Changing a minibinder against a VOC family protein

The target is a VOC family protein from Bacillaceae: MKQFQLLNWVVEVDVEKTREFYRNEMEQCDCLYCENYRIACKSIDSSINDVFTSLGIQPAMPSHLSEFGDTEGLHLYIGHYHIVGHLIEGRYCTDSETDEMNVATIGNFTIWLEKELTFVHDELPRPVLQLAFEVGLPWVLSEKPED

The starting binder is: MMWRMRRIGAALSRVANSLGKSKDIEKLIKAIRKELRKGGLEDVLEFALNFVRFRKEGDIYYLEQR

Co-folded model of the target and the binder:
């Protein structure tokens, strides 16, 4: 494992095991909201893209993803990625309002770490670090979502 | 972005991951209400339900996020 300074966090990450996990073909949700996310991720800012790829993440493959509507053409996505690793220094964000200060912004992504794990793929090696995000992304598909 | 949306998303995700399905749709809704109540967000249950679907296969309802 290798230590990374991720903004205000220090994490220990097995980048090679993380990359190996993301190389595997995994079933993806095929709804239009998820398809839009995958395509729009090809044009995310290099600052956040470099963070994801240095940790071994493929941005198009979140473990969890949900869409929460649009405002002026930007669709709010909230989800998370999983990494083989654990937190060394810094604080998890929890559901409490006081923990909202434990988030960070890179490009147009807001990211944070969560202690409670959900949707962990059975094949992902332990330990597991959950990197959550929220982001506004444009609609890039020709087909519009149904209401 | 507002912390309320992150909290709603987390509550829906926890129900989807833990209970996930039921023959009784009201159990799924009660589970969502319970998770929202933990965060002081019970008053927005109806709003939160706009971001899920209850897909039926046979006699079982599956909670799916949008």
């Amino acid at each position: 494992m290798k230590q990374f300074q991720l903004l205000n966090w220090v994490v220990e990450v097995d980048v090679e095991k993380t990359r190996e996990f993301y190389r595997n073909e995994m079933e993806q949700c095929d709804c239009l909201y998820c398809e839009n996310y995958r395509i729009a991720c090809k044009s995310i800012d290099s600052s956040i893209n470099d963070v994801f790829t240095s940790l071994g993440i493929q941005p198009a493959m979140p473990s969890h993803l949900s869409e929460f509507g649009d405002t002026e053409g930007l669709h709010l996505y909230i989800g998370h990625y999983h990494i083989v690793g654990h937190l060394i220094e810094g604080r998890y964000c929890t559901d409490s309002e006081t923990d909202e200060m434990n988030v960070a912004t890179i490009g147009n992504f807001t990211i944070w770490l969560e202690k409670e794990l959900t949707f962990v793929h059975d094949e992902l090696p332990r330990p597991v670090l959950q990197l959550a995000f929220e982001v506004g992304l444009p609609w890039v598909l020709s087909e519009k979502p149904e209401d | 972005m507002m912390w309320r949306m992150r909290r709603i998303g987390a509550a829906l995700s926890r129900v989807a991951n833990s209970l996930g399905k039921s023959k009784d749709i009201e159990k799924l809704i009660k589970a969502i209400r319970k998770e929202l109540r933990k965060g002081g967000l019970e008053d927005v249950l109806e709003f939160a339900l706009n971001f899920v679907r209850f897909r039926k296969e046979g006699d079982i309802y599956y909670l799916e996020q949008r």

Every structure described here, and every gain, loss or tie in binding, is a computational estimate rather than a measurement.

1. Is predicted binding gained or reduced with lysine in place of the binder's Met5? Result: Reduced. Met5, in the first helix, rests against the target's Phe68, and with lysine the binder cannot be placed reliably. The starting interface may be too sparse to tolerate a charge replacing this hydrophobic contact. The starting design remains the incumbent, the best so far.

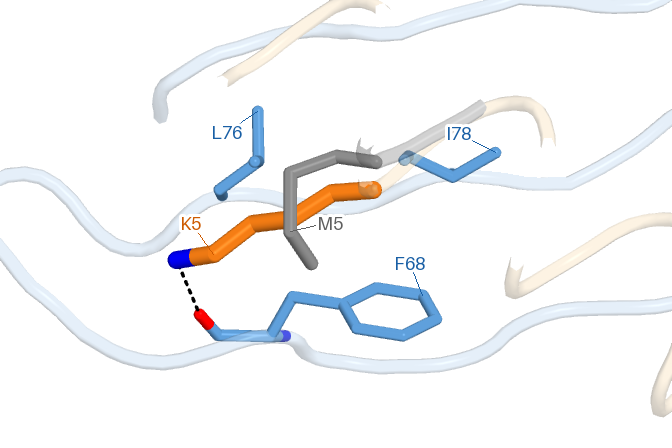
Lysine (orange, the new side chain) in place of Met5 (gray, the old), with target Phe68, Leu76 and Ile78 in blue. Throughout, dashed lines are the polar contacts of just the one model drawn; the discussion ignores those that don't recur across predictions.

2. In modelled binding, is the variant with lysine in place of Ala10 an improvement or a regression? Result: A large improvement. Ala10, in the first helix, has no steady contact with the target. Lysine forms a salt bridge with target Glu114 and lies against target Phe119, so both its positive tip and its long hydrocarbon stem seem useful. This variant becomes the incumbent.

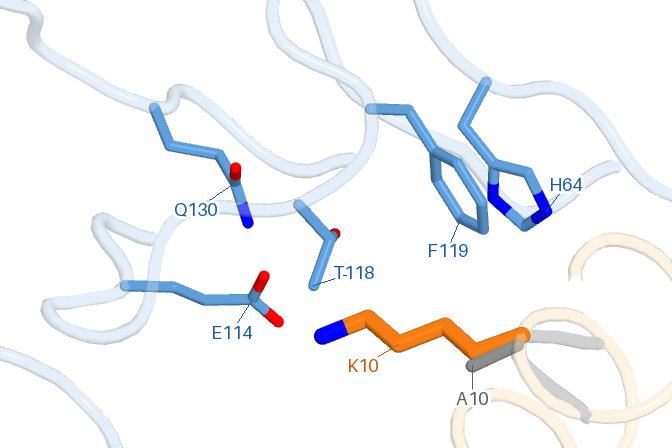
Lysine in place of Ala10 near target Glu114 and Phe119, with the old binder laid onto the new pose.

3. Which way does tyrosine in place of Gly9 shift predicted affinity? Result: Upward. Gly9, in the first helix, only grazes the target's His64, Ser66 and Phe68. Tyrosine packs against these and target Ile78 and Gly79, and hydrogen-bonds to target His80 and the His64 backbone. Its ring probably covers a stretch of strand surface that glycine leaves bare. The pose also shifts: binder Met2 and Met5 meet target Leu76, binder Arg6 meets target Trp112, and binder Trp3 leaves target Cys93, Thr94 and Asp95. The change is carried forward.

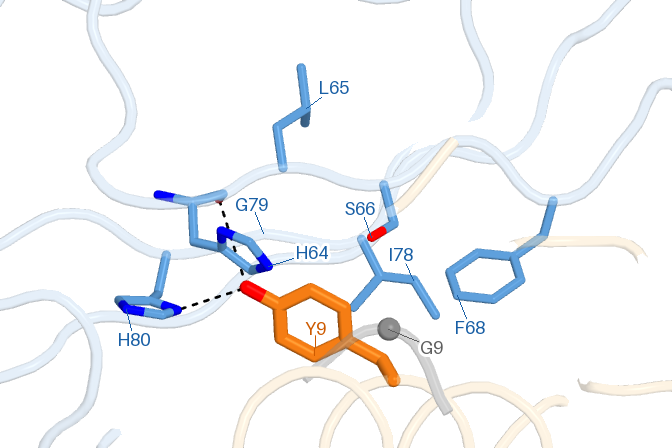
Tyrosine in place of Gly9, with target His64, Ser66, Phe68, Ile78 and His80.

4. Do serine in place of Trp3, proline in place of Leu12, leucine in place of Arg14 and glycine in place of Phe51 improve or worsen predicted binding? Result: They worsen it greatly, and no trustworthy pose emerges. Leucine cannot reproduce Arg14's salt bridges with target Asp95 and Glu116, glycine removes the third helix's ring from target Phe68, and proline may kink the first helix. The binder also gives up Trp3, which touches target Glu100. No single change can be blamed, and none is kept.

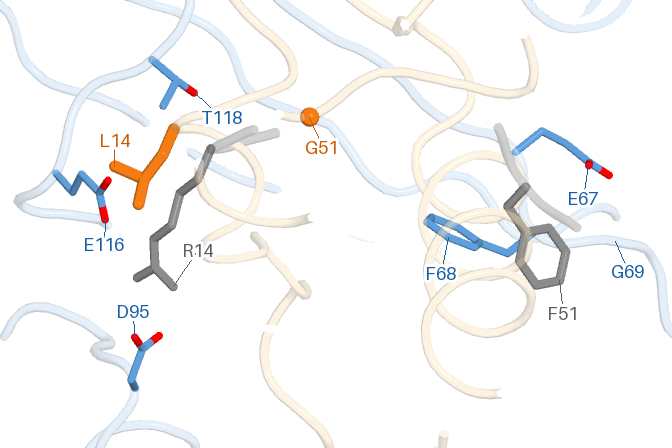
Leucine in place of Arg14 and glycine in place of Phe51, laid onto the earlier pose near target Phe68, Asp95 and Glu116.

5. Is predicted binding impaired by lysine in place of Met5, now that the binder carries Tyr9 and Lys10? Result: No, it is roughly preserved. Methionine touches the target's Phe68 and Leu76; lysine gives up Leu76 but stays against Phe68 and hydrogen-bonds to its backbone. Binder Arg7 gains contact with target Asp95, while binder Ser13 loses a hydrogen bond to target Thr118. A better anchored helix apparently tolerates what the starting design does not. The incumbent stays.

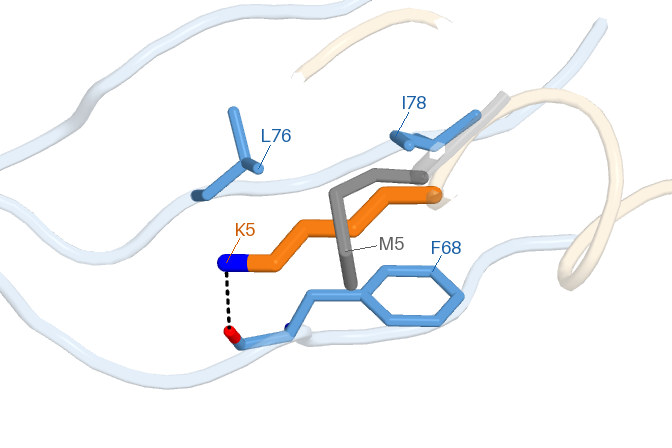
Lysine in place of Met5, beside target Phe68, Leu76 and Ile78.

6. Is computed binding gained or reduced with asparagine in place of Trp3, lysine in place of Met5, glutamate in place of Asn17 and serine in place of Gly39? Result: Gained. In the first helix, Asn3 lacks tryptophan's contact with target Glu100, and Lys5 again bonds to the backbone of target Phe68. Glu17 does what asparagine does, touching target Thr118 and Phe119 and bonding to the latter's backbone. Ser39, in the second helix, merely brushes target Asp95. Binder Ile8 now meets target Phe68, while binder Met2 loses its packing on target Leu76 and binder Ser13 its bond to target Thr118. These contacts point to no clear cause. All four changes enter the incumbent.

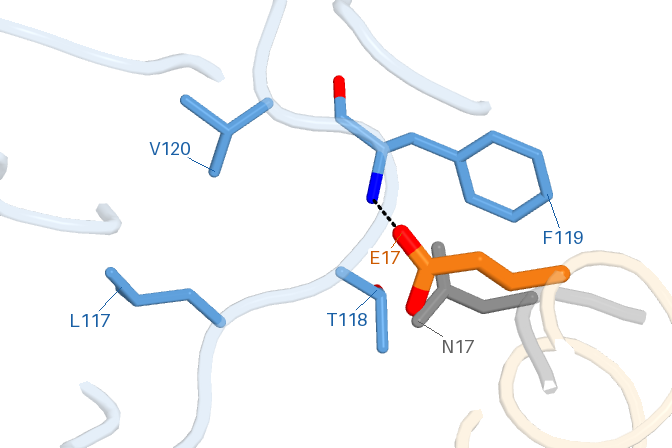
Glutamate in place of Asn17, with target Thr118 and Phe119.

7. Is the variant with isoleucine in place of Gln65 a predicted improvement on the incumbent or a regression? Result: A large regression. Gln65, in the binder's second strand, hydrogen-bonds to target His64 and Ser66. Isoleucine touches both but bonds to neither, which suggests that this site needs a polar partner. New bonds from binder Ser13 to target His64 and Thr118 do not compensate, and the change is dropped.

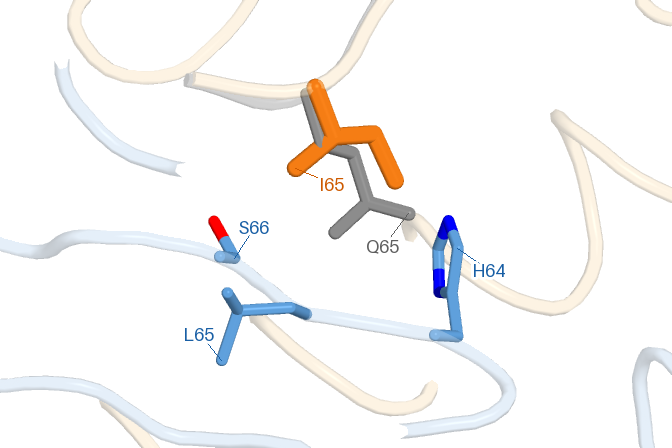
Isoleucine in place of Gln65, with target His64, Leu65 and Ser66.

8. Where does expected affinity move with proline in place of Arg6, alanine in place of Arg7, phenylalanine in place of Tyr9 and tyrosine in place of Arg14? Result: Sharply downward, with the binder's placement uncertain. These first-helix changes remove the charges pairing Arg6 with target Glu134 and Arg14 with target Glu116, along with Tyr9's hydroxyl. Proline may also distort the helix, whereas Arg7 has only a faint contact with target Asp95 to lose. The effects cannot be separated, and the incumbent stands.

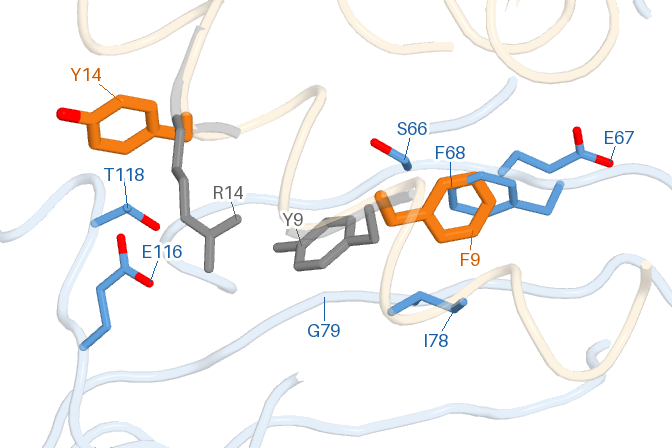
Phenylalanine in place of Tyr9 and tyrosine in place of Arg14, laid onto the earlier pose near target Phe68, Ile78 and Glu116.

9. Can you tell whether lysine in place of Arg6, leucine in place of Ala16, leucine in place of Gln65 and lysine in place of Arg66 improve or worsen modelled binding? Result: They worsen it severely, leaving no dependable complex. Lysine keeps the charge but lacks arginine's flat, branched tip, which may matter where Arg6 meets target Trp112 and Glu134, and Arg66 meets target Tyr33 and Glu67. Leucine could crowd target Phe119 at position 16, and it removes the hydrogen-bonding amide at 65. Any of these might contribute, and all are discarded.

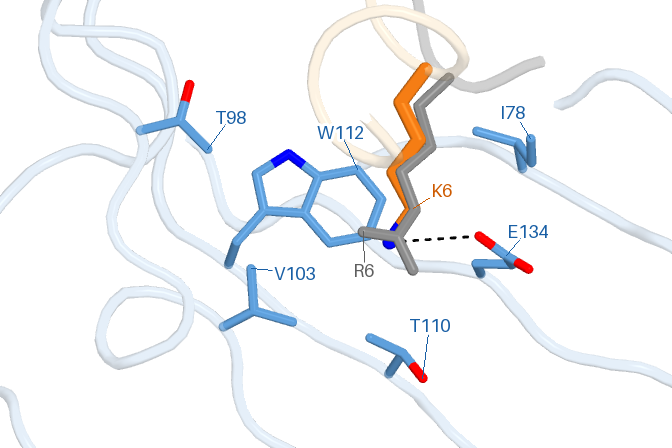
Lysine in place of Arg6, with target Ile78, Trp112 and Glu134.

10. Is predicted binding impaired by leucine in place of Met2, glutamine in place of Arg7, phenylalanine in place of Ser13 and valine in place of Phe51? Result: Yes, heavily, and the binder finds no convincing position. Met2 and Arg7 have little or no target contact. Ser13 skims target His64, Thr118 and Phe119, where a bulky ring might not fit, and valine may fall short of target Phe68. Neither explanation is tested alone. The incumbent is unchanged.

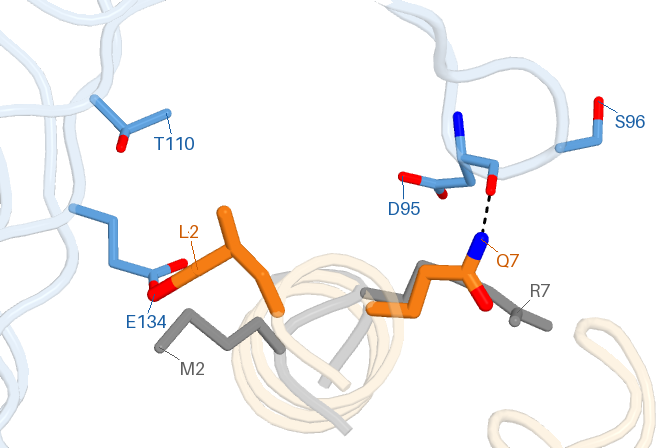
Leucine in place of Met2 and glutamine in place of Arg7, with target Asp95, Ser96, Thr110 and Glu134.

11. Is modelled binding gained or reduced with tyrosine in place of Arg53? Result: Neither; it is about the same. Arg53, in the binder's first strand, lightly touches target Cys31 and Tyr33, and tyrosine just reaches the latter. The position seems too peripheral for this exchange to matter. The incumbent keeps arginine.

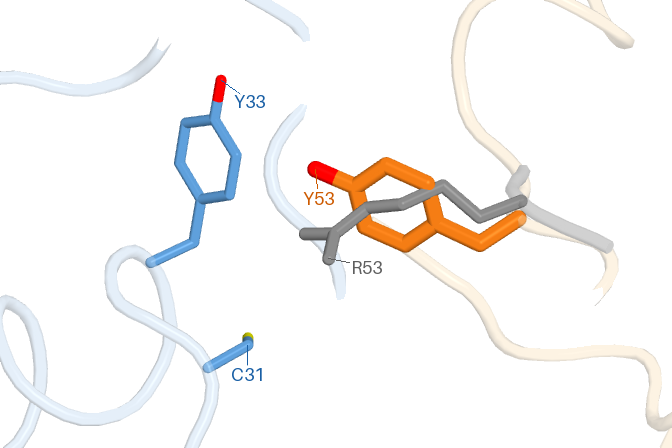
Tyrosine in place of Arg53, with target Cys31 and Tyr33.

12. In computed binding, is tyrosine in place of Gln65 an improvement or a regression? Result: A large regression. Tyrosine still packs against and hydrogen-bonds to target His64, and binder Ser13 gains a bond to target Thr118, but the bond to target Ser66 disappears. Isoleucine loses that bond too, so glutamine's value probably lies in bridging both target residues. Gln65 stays.

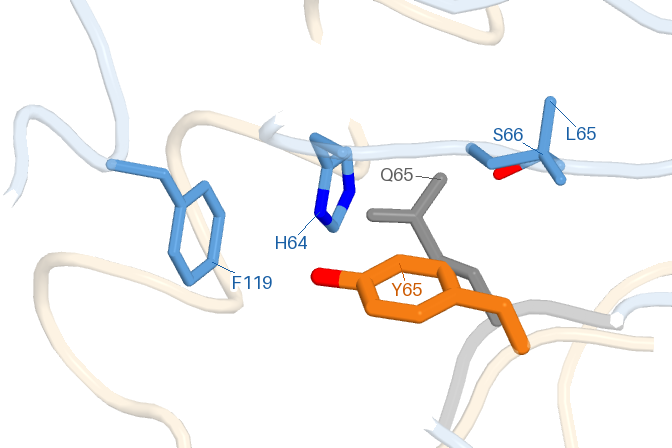
Tyrosine in place of Gln65, with target His64, Ser66 and Phe119.

13. In which direction do histidine in place of Asn3, valine in place of Glu17, asparagine in place of Ser39 and tyrosine in place of Phe51 shift predicted affinity? Result: Downward. Valine stays against target Thr118 and Phe119 but loses the hydrogen bond to the Phe119 backbone. The other changed positions behave much as before, and binder Ser13 settles against target Thr118. The missing bond is a plausible cause, though it is not isolated. None of the changes is retained.

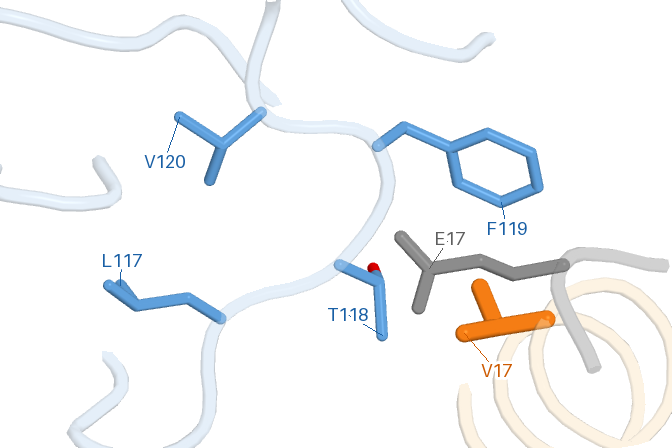
Valine in place of Glu17, with target Thr118 and Phe119.

14. Do glutamate in place of Lys5, lysine in place of Glu17, methionine in place of Phe51 and isoleucine in place of Gln65 improve or worsen expected binding? Result: They worsen it greatly, and the pose is unresolved. Isoleucine at 65 is already costly alone. The charge reversals beside target Phe68 and Phe119, and the loss of the binder's Phe51 ring, may add to that cost. The incumbent holds.

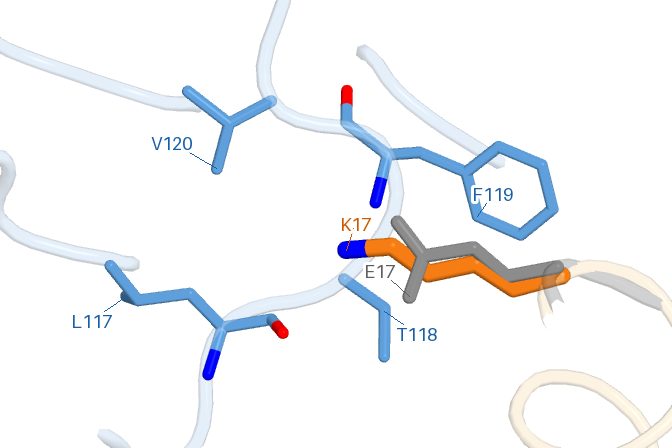
Lysine in place of Glu17, laid onto the earlier pose near target Thr118 and Phe119.

15. Is modelled binding impaired by leucine in place of Tyr9, tryptophan in place of Lys10, valine in place of Ala16 and isoleucine in place of Gln65? Result: Yes, severely, with no reliable docking. In the incumbent, Lys10 pairs with target Asp95 and leans on target Glu114, and tryptophan cannot supply that charge. Tyr9's ring also goes, and valine adds bulk beside target Phe119. With the damaging isoleucine present, their shares are unknown. The variant is set aside.

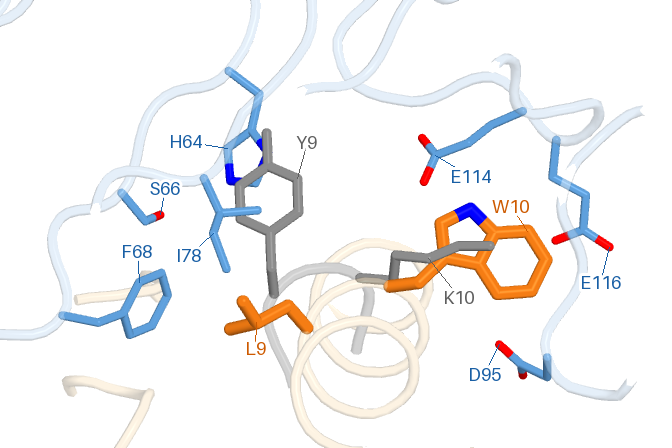
Leucine in place of Tyr9 and tryptophan in place of Lys10, with target His64, Phe68, Asp95 and Glu114.

16. Is predicted binding gained or reduced with only leucine in place of Tyr9? Result: Greatly reduced, and the binder can no longer be positioned with confidence. Tyr9 spreads across the target's His64, Leu65, Ser66, Phe68, Ile78 and Gly79, bonding to target His80 and the His64 backbone. Leucine is shorter and has neither a flat ring nor a hydroxyl, so hydrophobicity alone appears insufficient. Tyrosine is kept.

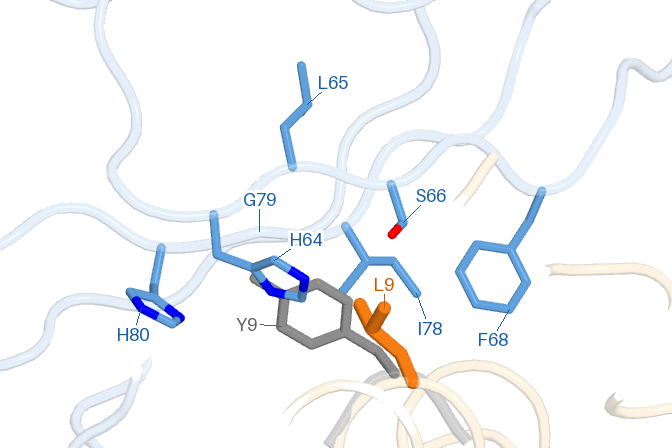
Leucine in place of Tyr9, with target His64, Ser66, Phe68, Ile78 and His80.

17. Is the variant with histidine in place of Arg66 an improvement or a regression in predicted binding? Result: A regression. Arg66, in the binder's terminal loop, packs against and hydrogen-bonds to target Tyr33, and holds target Glu67 through a salt bridge and a bond between backbones. Histidine instead lies against target Cys29, Cys31 and Cys34, its backbone pairing with target Leu65. Binder Arg53 moves against target Tyr33, and binder Gln65 loses its bond to target His64. The new packing seems a poor exchange for the polar contacts, and arginine remains.

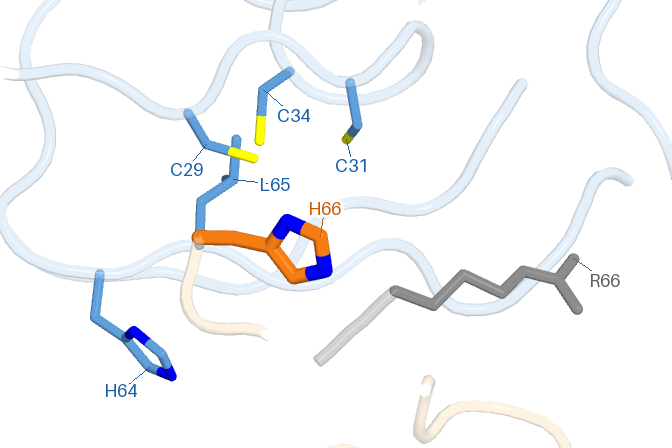
Histidine in place of Arg66 near target Cys29, Cys31, Cys34 and Leu65, with the old binder laid onto the new pose.

18. Which way does asparagine in place of Arg66 shift computed affinity? Result: Steeply downward. Asparagine touches target Tyr33, as binder Arg53 now does, but loses the hydrogen bond there and the links to target Glu67. Binder Lys10 also trades its salt bridge with target Asp95 for packing and a backbone hydrogen bond at target Glu116. As with histidine, arginine's reach and charge are probably missed. The change is rejected.

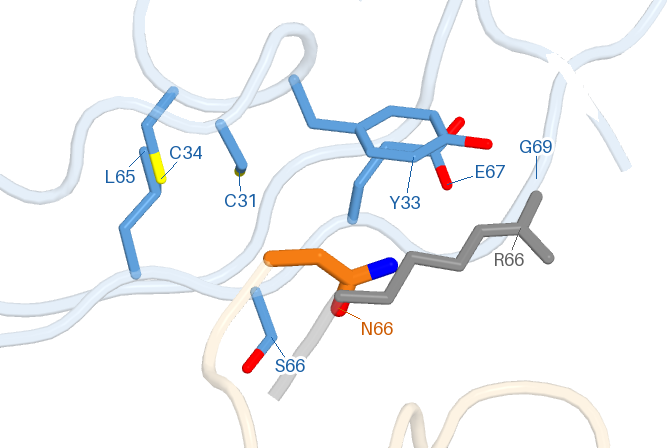
Asparagine in place of Arg66, with target Tyr33, Ser66 and Glu67.

The best design overall carries Asn3, Lys5, Tyr9, Lys10, Glu17 and Ser39. Its interface is confidently modelled, and it is predicted to bind far better than the starting design.

Its sequence is: MMNRKRRIYKALSRVAESLGKSKDIEKLIKAIRKELRKSGLEDVLEFALNFVRFRKEGDIYYLEQR

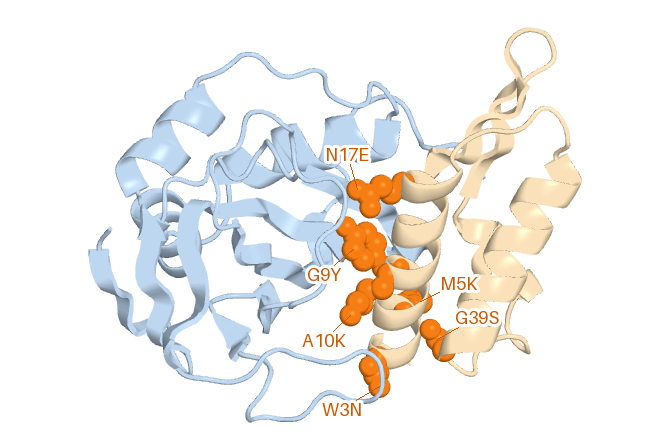
The whole final complex, with the target pale blue, the binder pale orange and side chains that differ from the start as orange spheres.

The predictions favor a binder whose first helix lays a tyrosine at position 9 across the target's strands, within hydrogen-bonding reach of target His64 and His80. Beside it they favor lysine at 10, facing the acidic target residues Asp95 and Glu114. At the binder's far end they favor glutamine at 65, bridging target His64 and Ser66, and arginine at 66, engaging target Tyr33 and Glu67. Single changes support each of these preferences.

Less certainly, since the evidence comes from contacts and combined changes, they favor arginines at binder positions 6 and 14 for target Glu134 and Glu116, and hydrophobic side chains at 8 and 51 around target Phe68. Near target Phe119, small residues at 13 and 16 and a hydrogen-bonding one at 17 look suitable. Position 53 tolerates tyrosine, and position 5 accepts lysine once Tyr9 and Lys10 are present. The predictions argue against leucine at 9, isoleucine or tyrosine at 65, histidine or asparagine at 66, and probably proline within the first helix.